Target: Deaminase, from Campylobacterota bacterium: MKFVTTSDAPAAIGPYSQAVIAHGLVYTSGQLGLLPNGELADSSAGKQMYQIMKNLYYILDTAGSQLTDVIKTTIYLEDMRDFEEMNEIYTYHFKEHKPARTTIAVRSLPMGVKIMIDCVALAHTNADFG
Starting design, an antibody Fv with heavy and light variable domains: VH: EVQLQQSGAELVKPGASVKLSCTASGFTDNNIHIHWVKQRPEQGLEWIGRILLSSGNAKYDPKFQGKATITADTSSNTAYLQLSSLTSEDTAVYYCARIGEDNYWGQGTTLTVSS VL: DIVLTQSQKFMSTSVGDRVSVTCKASQNMAITVAWYQQKPGQSPKALIYSDSYRYSGVPDRFTGSGSGTDFTLTISNVQSEDLAEYFCQQDFLGPITFGGGTKLEIK

Co-folded model of the target and the binder:
Amino acid sequence: MKFVTTSDAPAAIGPYSQAVIAHGLVYTSGQLGLLPNGELADSSAGKQMYQIMKNLYYILDTAGSQLTDVIKTTIYLEDMRDFEEMNEIYTYHFKEHKPARTTIAVRSLPMGVKIMIDCVALAHTNADFG
Amino acid sequence: EVQLQQSGAELVKPGASVKLSCTASGFTDNNIHIHWVKQRPEQGLEWIGRILLSSGNAKYDPKFQGKATITADTSSNTAYLQLSSLTSEDTAVYYCARIGEDNYWGQGTTLTVSS
Amino acid sequence: DIVLTQSQKFMSTSVGDRVSVTCKASQNMAITVAWYQQKPGQSPKALIYSDSYRYSGVPDRFTGSGSGTDFTLTISNVQSEDLAEYFCQQDFLGPITFGGGTKLEIK
């Protein structure tokens, strides 16, 4: 079991890791639209989604993974009215790759954020350089 | 305190290869990404690629696939940019950088490709 | 790839003026941009990240904003030391890309 840490994504501020690698899989923590320094990137759902994708990108890369290795995404929305904007940005980043996906609306999210995403991805012992 | 120190200027012949270096100091760990950027007069800044120092995992702009190879030595926190089959188009200043919120640039390495 | 276009290659101004450097993204993907200053003979220096956040040590006369595909760096009360080239950058979607730059001259 390996614990993943990078300064290119928001630091863990509690009893959790940015991601954990076990049995060839990467499990990320729920990612928020925060800058690495912990500040909210923007109040808008779109800019938060953009920042979430950046945080996931760097966490996955540190774990020896990438977006095309993601097998499951779980998307938590404060308000389902943000679904279309979230989905447009999601589609741009994943392109032809289609992980299993759950999207739900929740009663609240930490720090007044609008979106949280976690994912499960394949981990590779050798990095994909391509 | 945090520094990216690059190797010195290079003068090389067309067809040769060159390996430029960038040593990171003052960081608390080596789970950091180092980026390489090319700058030519009137062409602006072009991102070449980046590497995670701890793993040596590199990614590239497709334009530089086959031209550039980015590697790392984790014991010395040094990233390398190797450029192959040099032509006059490779004459430029090459920067290594931390890009993003934690933003530091090396001093640049001038590469001149001349017969 | 996201192309960033800075339509003004050169701008001229005077000390004390207010100038705006613009940058336009090729697609509306809710990106944020960073802004860099490069003085002659020097490495790029980051001024702004995430559209509007200043890096430590950057004077408050440098402000940034962005909406949709349009991004702006505004320099209020221009100083003689602001003679530089200014670049926008998006740091995530596909290859990292930079605007073509805007050279600011001080009369």

Residues marked H: or L: belong to the binder's heavy or light chain; unmarked residues belong to the target. Numbers run sequentially along each chain. Every structure and ranking here is computed, not measured.

The site combines helical residues, from Gly46 to Leu67 and Glu88 to His93, with loops around Asp8 and Leu35 to Ala41. In the starting model, the heavy chain faces acidic Asp8 and Asp61: H:His33 hydrogen-bonds to both, H:Arg50 forms a salt bridge with Asp61, and H:Arg98 forms one with Asp8. The light chain faces basic Lys47 and Lys54 through L:Asp51 and L:Asp91, while L:Phe92 and L:Leu93 lie on the helices, and L:Tyr49 and L:Tyr53 cover Leu35.

## Round 1: H:Arg98Tyr + L:Phe92Arg

This pair ranks lower than the starting design, which stays the best design so far. H:Tyr98 keeps a hydrogen bond to Asp8 but loses the salt bridge. L:Arg92 rests on Tyr92, where L:Phe92 covered Tyr50 and His93. Next door, L:Asp91 gives up its salt bridge with Lys54, possibly because the new arginine competes for its negative charge. The two changes are not separated.

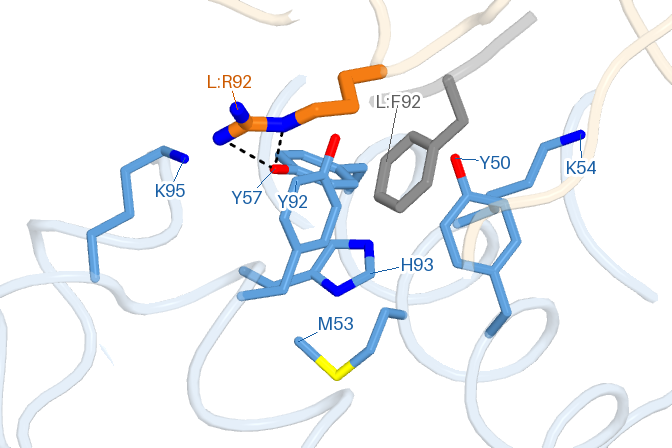
Close-up of L:Phe92Arg, with the old side chain in gray, the new one in orange and target residues Tyr50, Lys54, Tyr92, His93 and Lys95 among those in blue. The close-ups each come from a single predicted structure, whose polar contacts are dashed; only those that persist from model to model count as bonds in the text.

## Round 2: L:Ala30Gly

Alone, this change ranks far lower, and the starting design stays in place. L:Ala30, in CDR-L1, rests its small side chain against Gly46 and Lys47. The model cannot place L:Gly30 reliably. Glycine lacks that methyl group and makes a backbone more flexible, which may explain the drop.

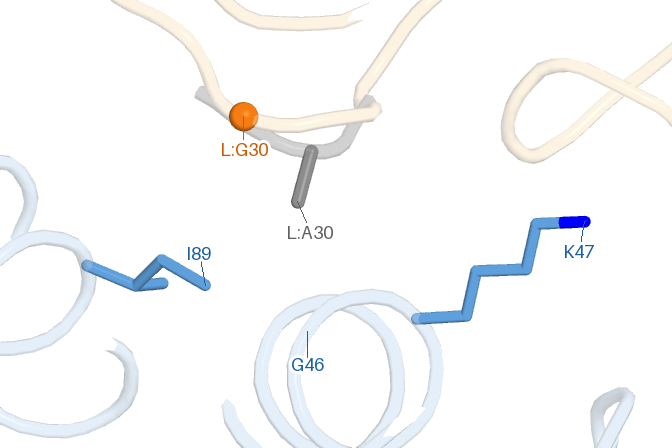
Close-up of L:Ala30Gly beside target residues Gly46, Lys47 and Ile89.

## Round 3: H:Asp102Glu + L:Asp91Glu

The pair ranks far higher, and both changes carry forward. Residue 102 in CDR-H3 has no steady target contact before or after. In CDR-L3, L:Glu91 keeps the salt bridge that L:Asp91 makes with Lys54, as expected from its unchanged charge. L:Met29 gains contact with Glu88, while L:Tyr49 loses Leu35. These modest shifts do not explain so large a gain, nor show which change drives it.

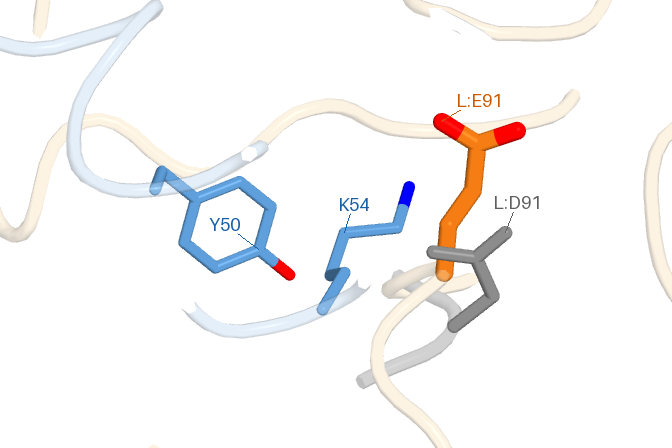
Close-up of L:Asp91Glu with target residues Tyr50 and Lys54.

## Round 4: H:His33Arg

This single change ranks higher and becomes part of the best design so far. H:His33, in CDR-H1, hydrogen-bonds to Asp8 and Asp61 and lies against Tyr58. H:Arg33 keeps the Tyr58 contact, forms salt bridges with both aspartates, and adds hydrogen bonds to Thr6, Thr62 and the backbone of Tyr58. A firmly positive side chain between two acids is the likely reason.

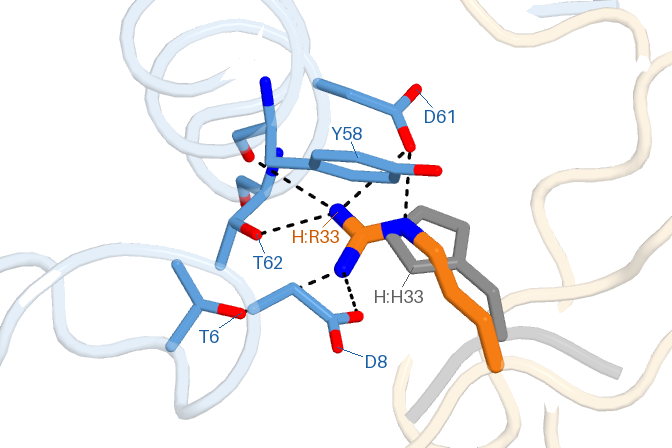
Close-up of H:His33Arg among target residues Thr6, Asp8, Tyr58, Asp61 and Thr62.

## Round 5: L:Ala30Gly + L:Tyr53Lys + L:Phe92Tyr

Together these rank lower, so none is kept. L:Gly30 only grazes Lys47 and Tyr50. L:Lys53 stays against Leu35 and gains a salt bridge with Glu39, but loses the tyrosine's hydrogen bond to the backbone of Leu40. L:Tyr92 covers Tyr50 and His93, where L:Phe92 covers Tyr92 and His93. Glycine's missing side chain is a plausible cause, given its result alone, but the trio leaves the others unjudged.

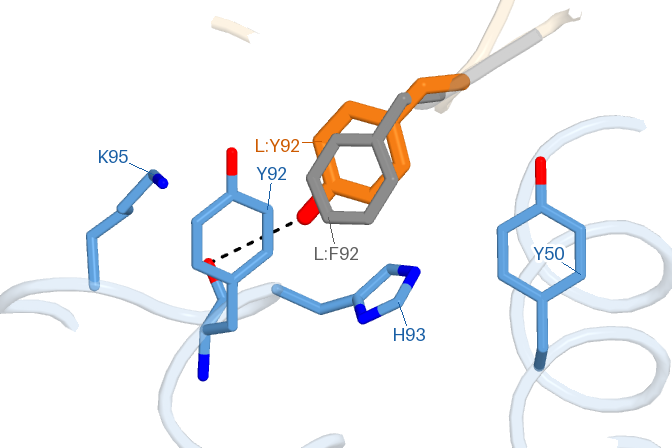
Close-up of L:Phe92Tyr with target residues Tyr50, Tyr92, His93 and Lys95.

## Round 6: H:Gly100Asn + L:Glu91Asp

This combination ranks lower, and the best design so far is unchanged. H:Asn100 gains a hydrogen bond to Asp8, a contact that H:Gly100 lacks. L:Asp91 keeps the hydrogen bonds to Tyr50 and Tyr58 and even pairs with Lys54, but no longer lies against Tyr58. The shorter acid's reduced reach may matter, though the paired asparagine clouds the comparison.

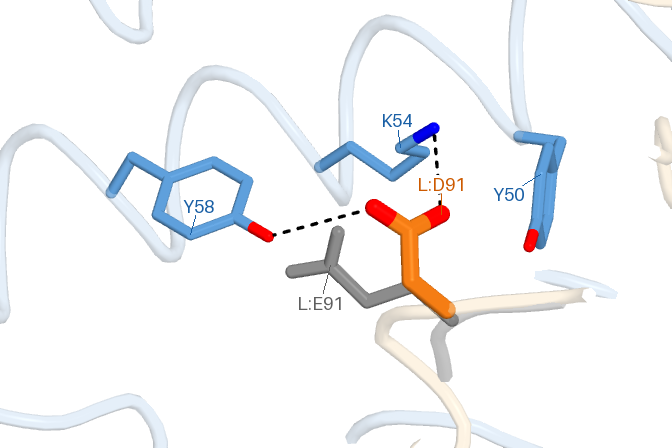
Close-up of L:Glu91Asp with target residues Tyr50, Lys54 and Tyr58.

## Round 7: H:Gly100Asn + L:Phe92Tyr + L:Pro95Arg

The trio ranks higher, and all three changes carry forward. H:Asn100 again hydrogen-bonds to Asp8. L:Tyr92 keeps the phenylalanine's contacts with Tyr92 and His93, reaches Lys95, and hydrogen-bonds to the backbone of Tyr92. L:Arg95, like L:Pro95, has no steady target contact. Tyrosine's mix of aromatic ring and polar hydroxyl probably suits this spot, but the gain belongs to the group.

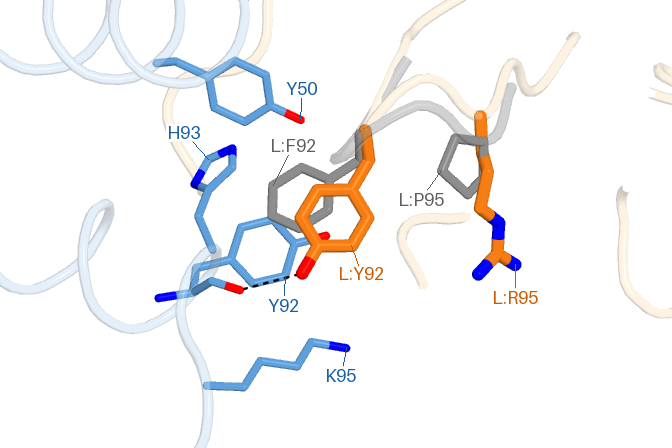
Close-up of L:Phe92Tyr and L:Pro95Arg near target residues Tyr50, Tyr92, His93 and Lys95.

## Round 8: H:Glu101Lys + L:Tyr92Arg + L:Leu93Gly

These three rank lower and are dropped. H:Lys101 still covers Pro36 but leaves Asn37. L:Arg92 keeps Tyr92 and His93, yet brings its positive charge close to Lys95. L:Gly93 only grazes Tyr57, losing the leucine's cover of Leu67 and His93. Repulsion near Lys95 and the missing hydrophobic side chain may both contribute.

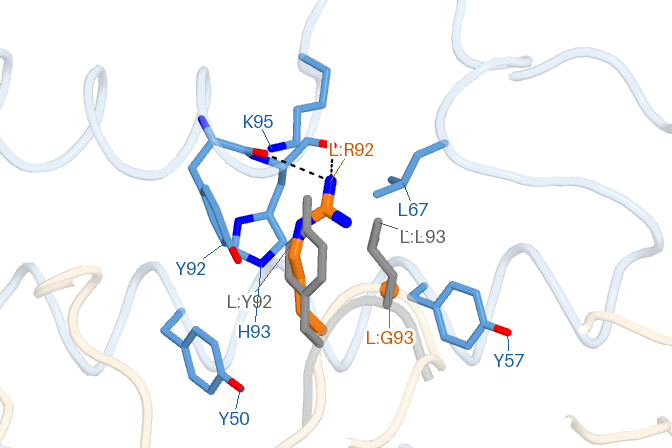
Close-up of L:Tyr92Arg and L:Leu93Gly, with target residues Tyr57, Leu67, Tyr92, His93 and Lys95 among those drawn.

## Round 9: H:Ile32Tyr + L:Leu93Val

The pair ranks level with the best design so far, which is retained. H:Tyr32 brushes Ser7 and Asp8, little more than H:Ile32 does. L:Val93 lies against Tyr57 and Leu67, but gives up His93 and the backbone hydrogen bond to Tyr57. Valine is still hydrophobic, which may be why the swap is tolerated here.

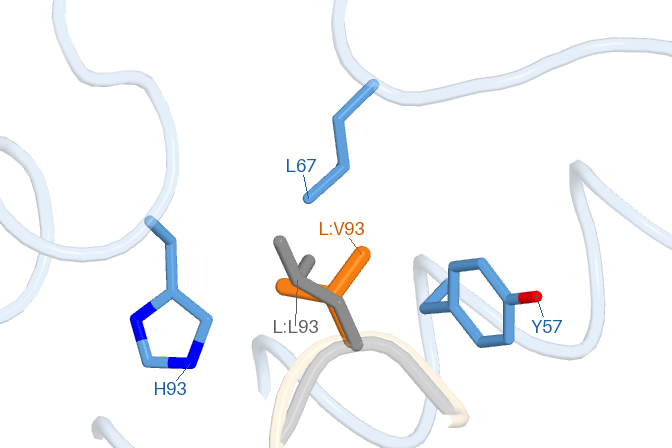
Close-up of L:Leu93Val with target residues Tyr57, Leu67 and His93.

## Round 10: H:Arg50Ile + L:Ile31Ser + L:Leu93Ile

This set ranks lower, and nothing is kept. H:Arg50 hydrogen-bonds to Tyr57 and forms a salt bridge with Asp61; H:Ile50 merely skims Tyr58. L:Ser31 stays against Tyr50 but loses the backbone hydrogen bond to Lys47. L:Ile93 touches only Tyr57. The uncharged isoleucine cannot pair with Asp61, a likely cost, although H:Lys59 forms a salt bridge there instead.

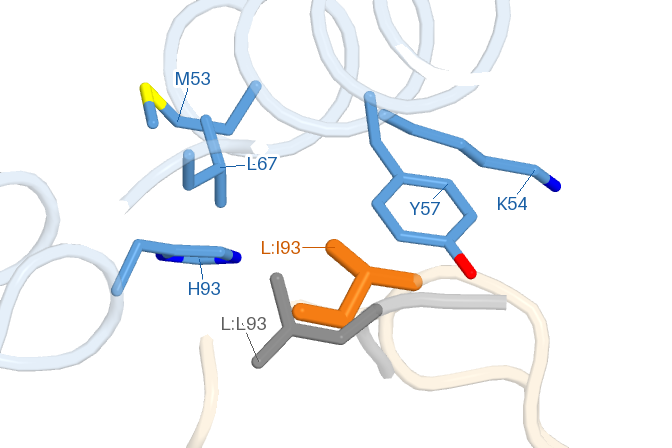
Close-up of L:Leu93Ile with target residues Met53, Lys54, Tyr57, Leu67 and His93.

## Round 11: H:Arg33Lys + H:Arg98Gly + L:Tyr92Phe

The trio ranks far lower, leaving the best design so far untouched. H:Lys33 keeps its salt bridge with Asp8 and its contact with Tyr58, but loses Asp61, Thr6 and Thr62. H:Gly98 drops both the salt bridge with Asp8 and the hydrogen bond to Ser7. L:Phe92 loses the hydroxyl and its hydrogen bond. Lysine's smaller hydrogen-bonding capacity may hurt at position 33, but the shares cannot be divided.

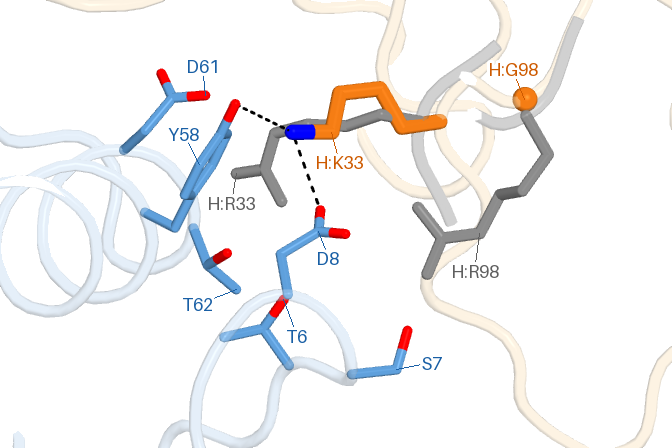
Close-up of H:Arg33Lys and H:Arg98Gly with target residues Thr6, Ser7, Asp8, Tyr58, Asp61 and Thr62.

## Round 12: H:Arg98Lys + L:Tyr49Lys + L:Tyr92Lys

Here the ranking is about the same, and the changes are not adopted. H:Lys98 preserves the salt bridge with Asp8, as its positive charge allows. L:Lys49 only skims Leu35 and Asn37, which L:Tyr49 covers and hydrogen-bonds respectively. L:Lys92 retains the hydrogen bond to the backbone of Tyr92, despite sitting near the like charge of Lys95. Gains and losses may offset one another.

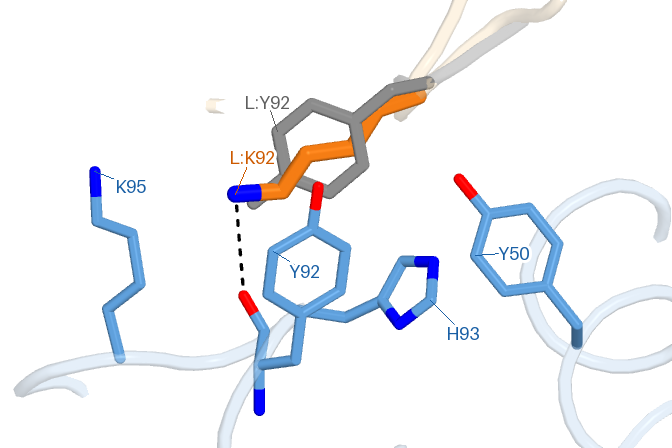
Close-up of L:Tyr92Lys with target residues Tyr50, Tyr92, His93 and Lys95.

## Round 13: L:Tyr92Leu

On its own, this change ranks about the same, so the tyrosine remains. L:Leu92 loses the hydrogen bond to the backbone of Tyr92 and the contact with Lys95, but covers Tyr50 as well as Tyr92 and His93. Hydrophobic contact probably compensates for the lost polar one.

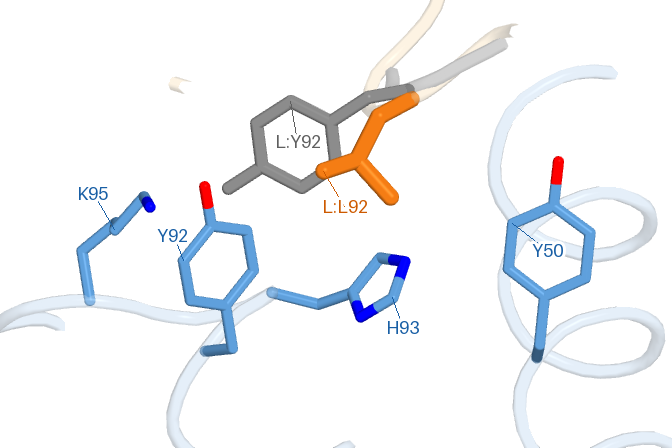
Close-up of L:Tyr92Leu with target residues Tyr50, Tyr92, His93 and Lys95.

## Round 14: H:Leu52Ile + L:Asp51Ser + L:Tyr53His

This trio ranks far lower and is set aside. H:Ile52 moves from grazing Thr62 to resting on Asp61. L:Ser51 has no charge to pair with Lys47, so the salt bridge made by L:Asp51 disappears. L:His53 still covers Leu35 but loses Glu39 and the hydrogen bond to the backbone of Leu40. The light-chain losses offer a likely explanation, without ranking the three changes.

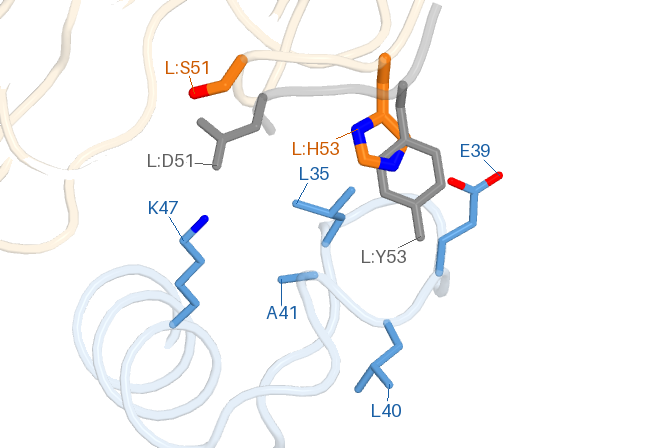
Close-up of L:Tyr53His and L:Asp51Ser with target residues Leu35, Glu39, Leu40, Ala41 and Lys47.

## Round 15: H:Arg98Asn

This lone change ranks level, and H:Arg98 stays. The arginine forms a salt bridge with Asp8 and hydrogen-bonds to Ser7; uncharged H:Asn98 has no steady target contact. Losing both without a drop suggests that they add little to the prediction, perhaps because H:Arg33 also pairs with Asp8.

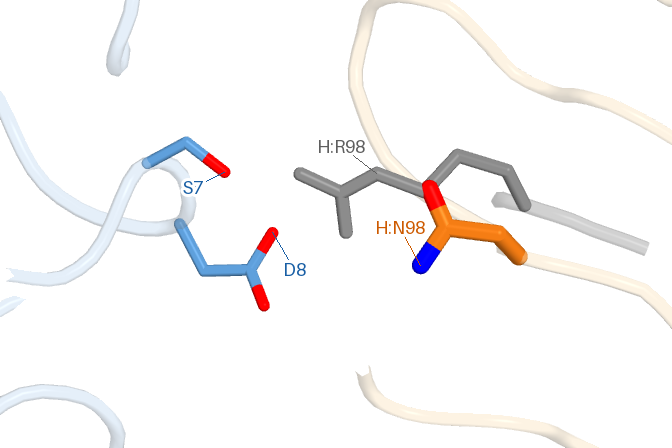
Close-up of H:Arg98Asn with target residues Ser7 and Asp8.

## Round 16: H:Glu101Trp + L:Leu93Tyr

The pair ranks far lower, and neither change is kept. H:Trp101 still covers Pro36 and Asn37, and L:Tyr93 still covers Leu67 and His93, but the backbone hydrogen bond from residue 93 to Tyr57 is gone. H:Asn100 also loses Asp8, and L:Tyr92 its hydrogen bond to the backbone of Tyr92. Two bulkier side chains may disturb their neighbors.

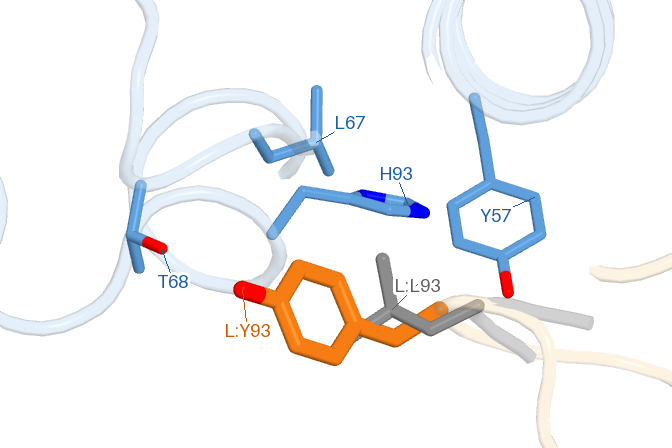
Close-up of L:Leu93Tyr with target residues Tyr57, Leu67, Thr68 and His93.

## Round 17: H:Arg33His + L:Glu91Asp + L:Tyr92Pro

These changes rank lower, and the best design so far stands. H:His33 retains hydrogen bonds to Asp8 and Asp61 but loses those to Thr6, Thr62 and the backbone of Tyr58. L:Asp91 loses the salt bridge with Lys54. L:Pro92 only grazes Tyr50. Histidine's weaker positive charge is a plausible part of the cost.

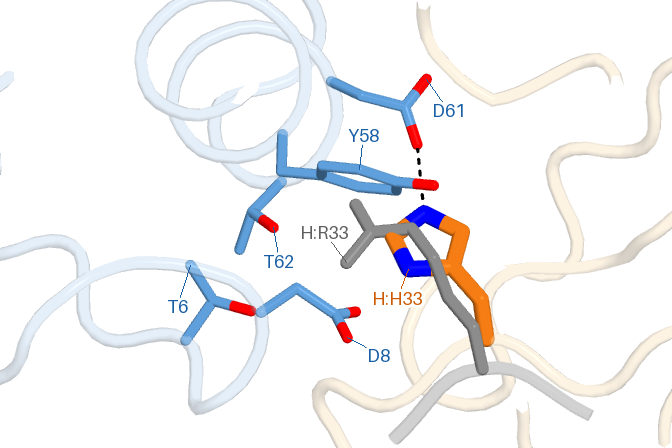
Close-up of H:Arg33His with target residues Thr6, Asp8, Tyr58, Asp61 and Thr62.

## The overall best design

The design from round 7 is the overall best and ranks far higher than the start. It carries H:His33Arg, H:Gly100Asn, H:Asp102Glu, L:Asp91Glu, L:Phe92Tyr and L:Pro95Arg.

Final design: VH: EVQLQQSGAELVKPGASVKLSCTASGFTDNNIRIHWVKQRPEQGLEWIGRILLSSGNAKYDPKFQGKATITADTSSNTAYLQLSSLTSEDTAVYYCARINEENYWGQGTTLTVSS VL: DIVLTQSQKFMSTSVGDRVSVTCKASQNMAITVAWYQQKPGQSPKALIYSDSYRYSGVPDRFTGSGSGTDFTLTISNVQSEDLAEYFCQQEYLGRITFGGGTKLEIK

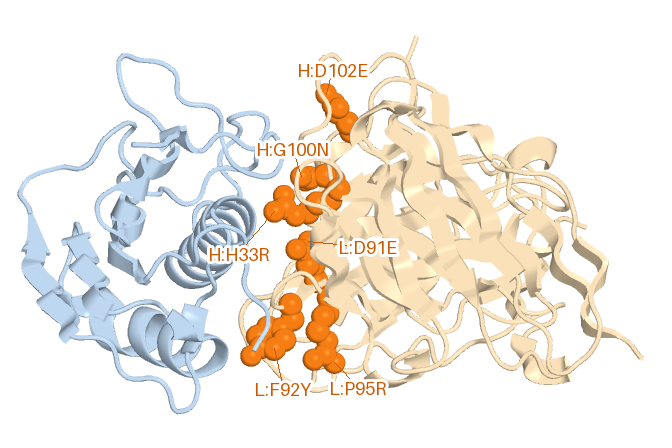
The whole final complex, with the target in pale blue, the binder in pale orange, and side chains that differ from the start as orange spheres.

## What this target wants from a binder

The predictions favor arginine at H:33, between Asp8 and Asp61. Histidine ranks lower in the direct comparison, and groups containing histidine or lysine there also fall. H:Arg50 appears worth keeping for Asp61, though its only replacement was tested in a group. H:98 is more forgiving: asparagine alone ranks level.

On the light chain, keep alanine at L:30; glycine ranks far lower alone. Glutamate is favored at L:91, near Lys54 and Tyr58, since every group with it replaced by aspartate falls, though it was never tested alone. L:92 accepts tyrosine or leucine, while both groups introducing arginine rank lower. At L:93, a modest hydrophobic side chain seems suitable: leucine is kept and valine is tolerated in a pair, while groups with glycine, isoleucine or tyrosine fall.

L:Asp51 for Lys47 and L:Tyr53 for the Leu35 loop are sensible to preserve, as is H:Glu101 beside Pro36, but their evidence comes only from grouped changes. The roles of H:Asn100, H:Glu102 and L:Arg95 remain unresolved. Above all, avoid giving up the positive charge facing Asp8 and Asp61, or loosening the small contact at L:30.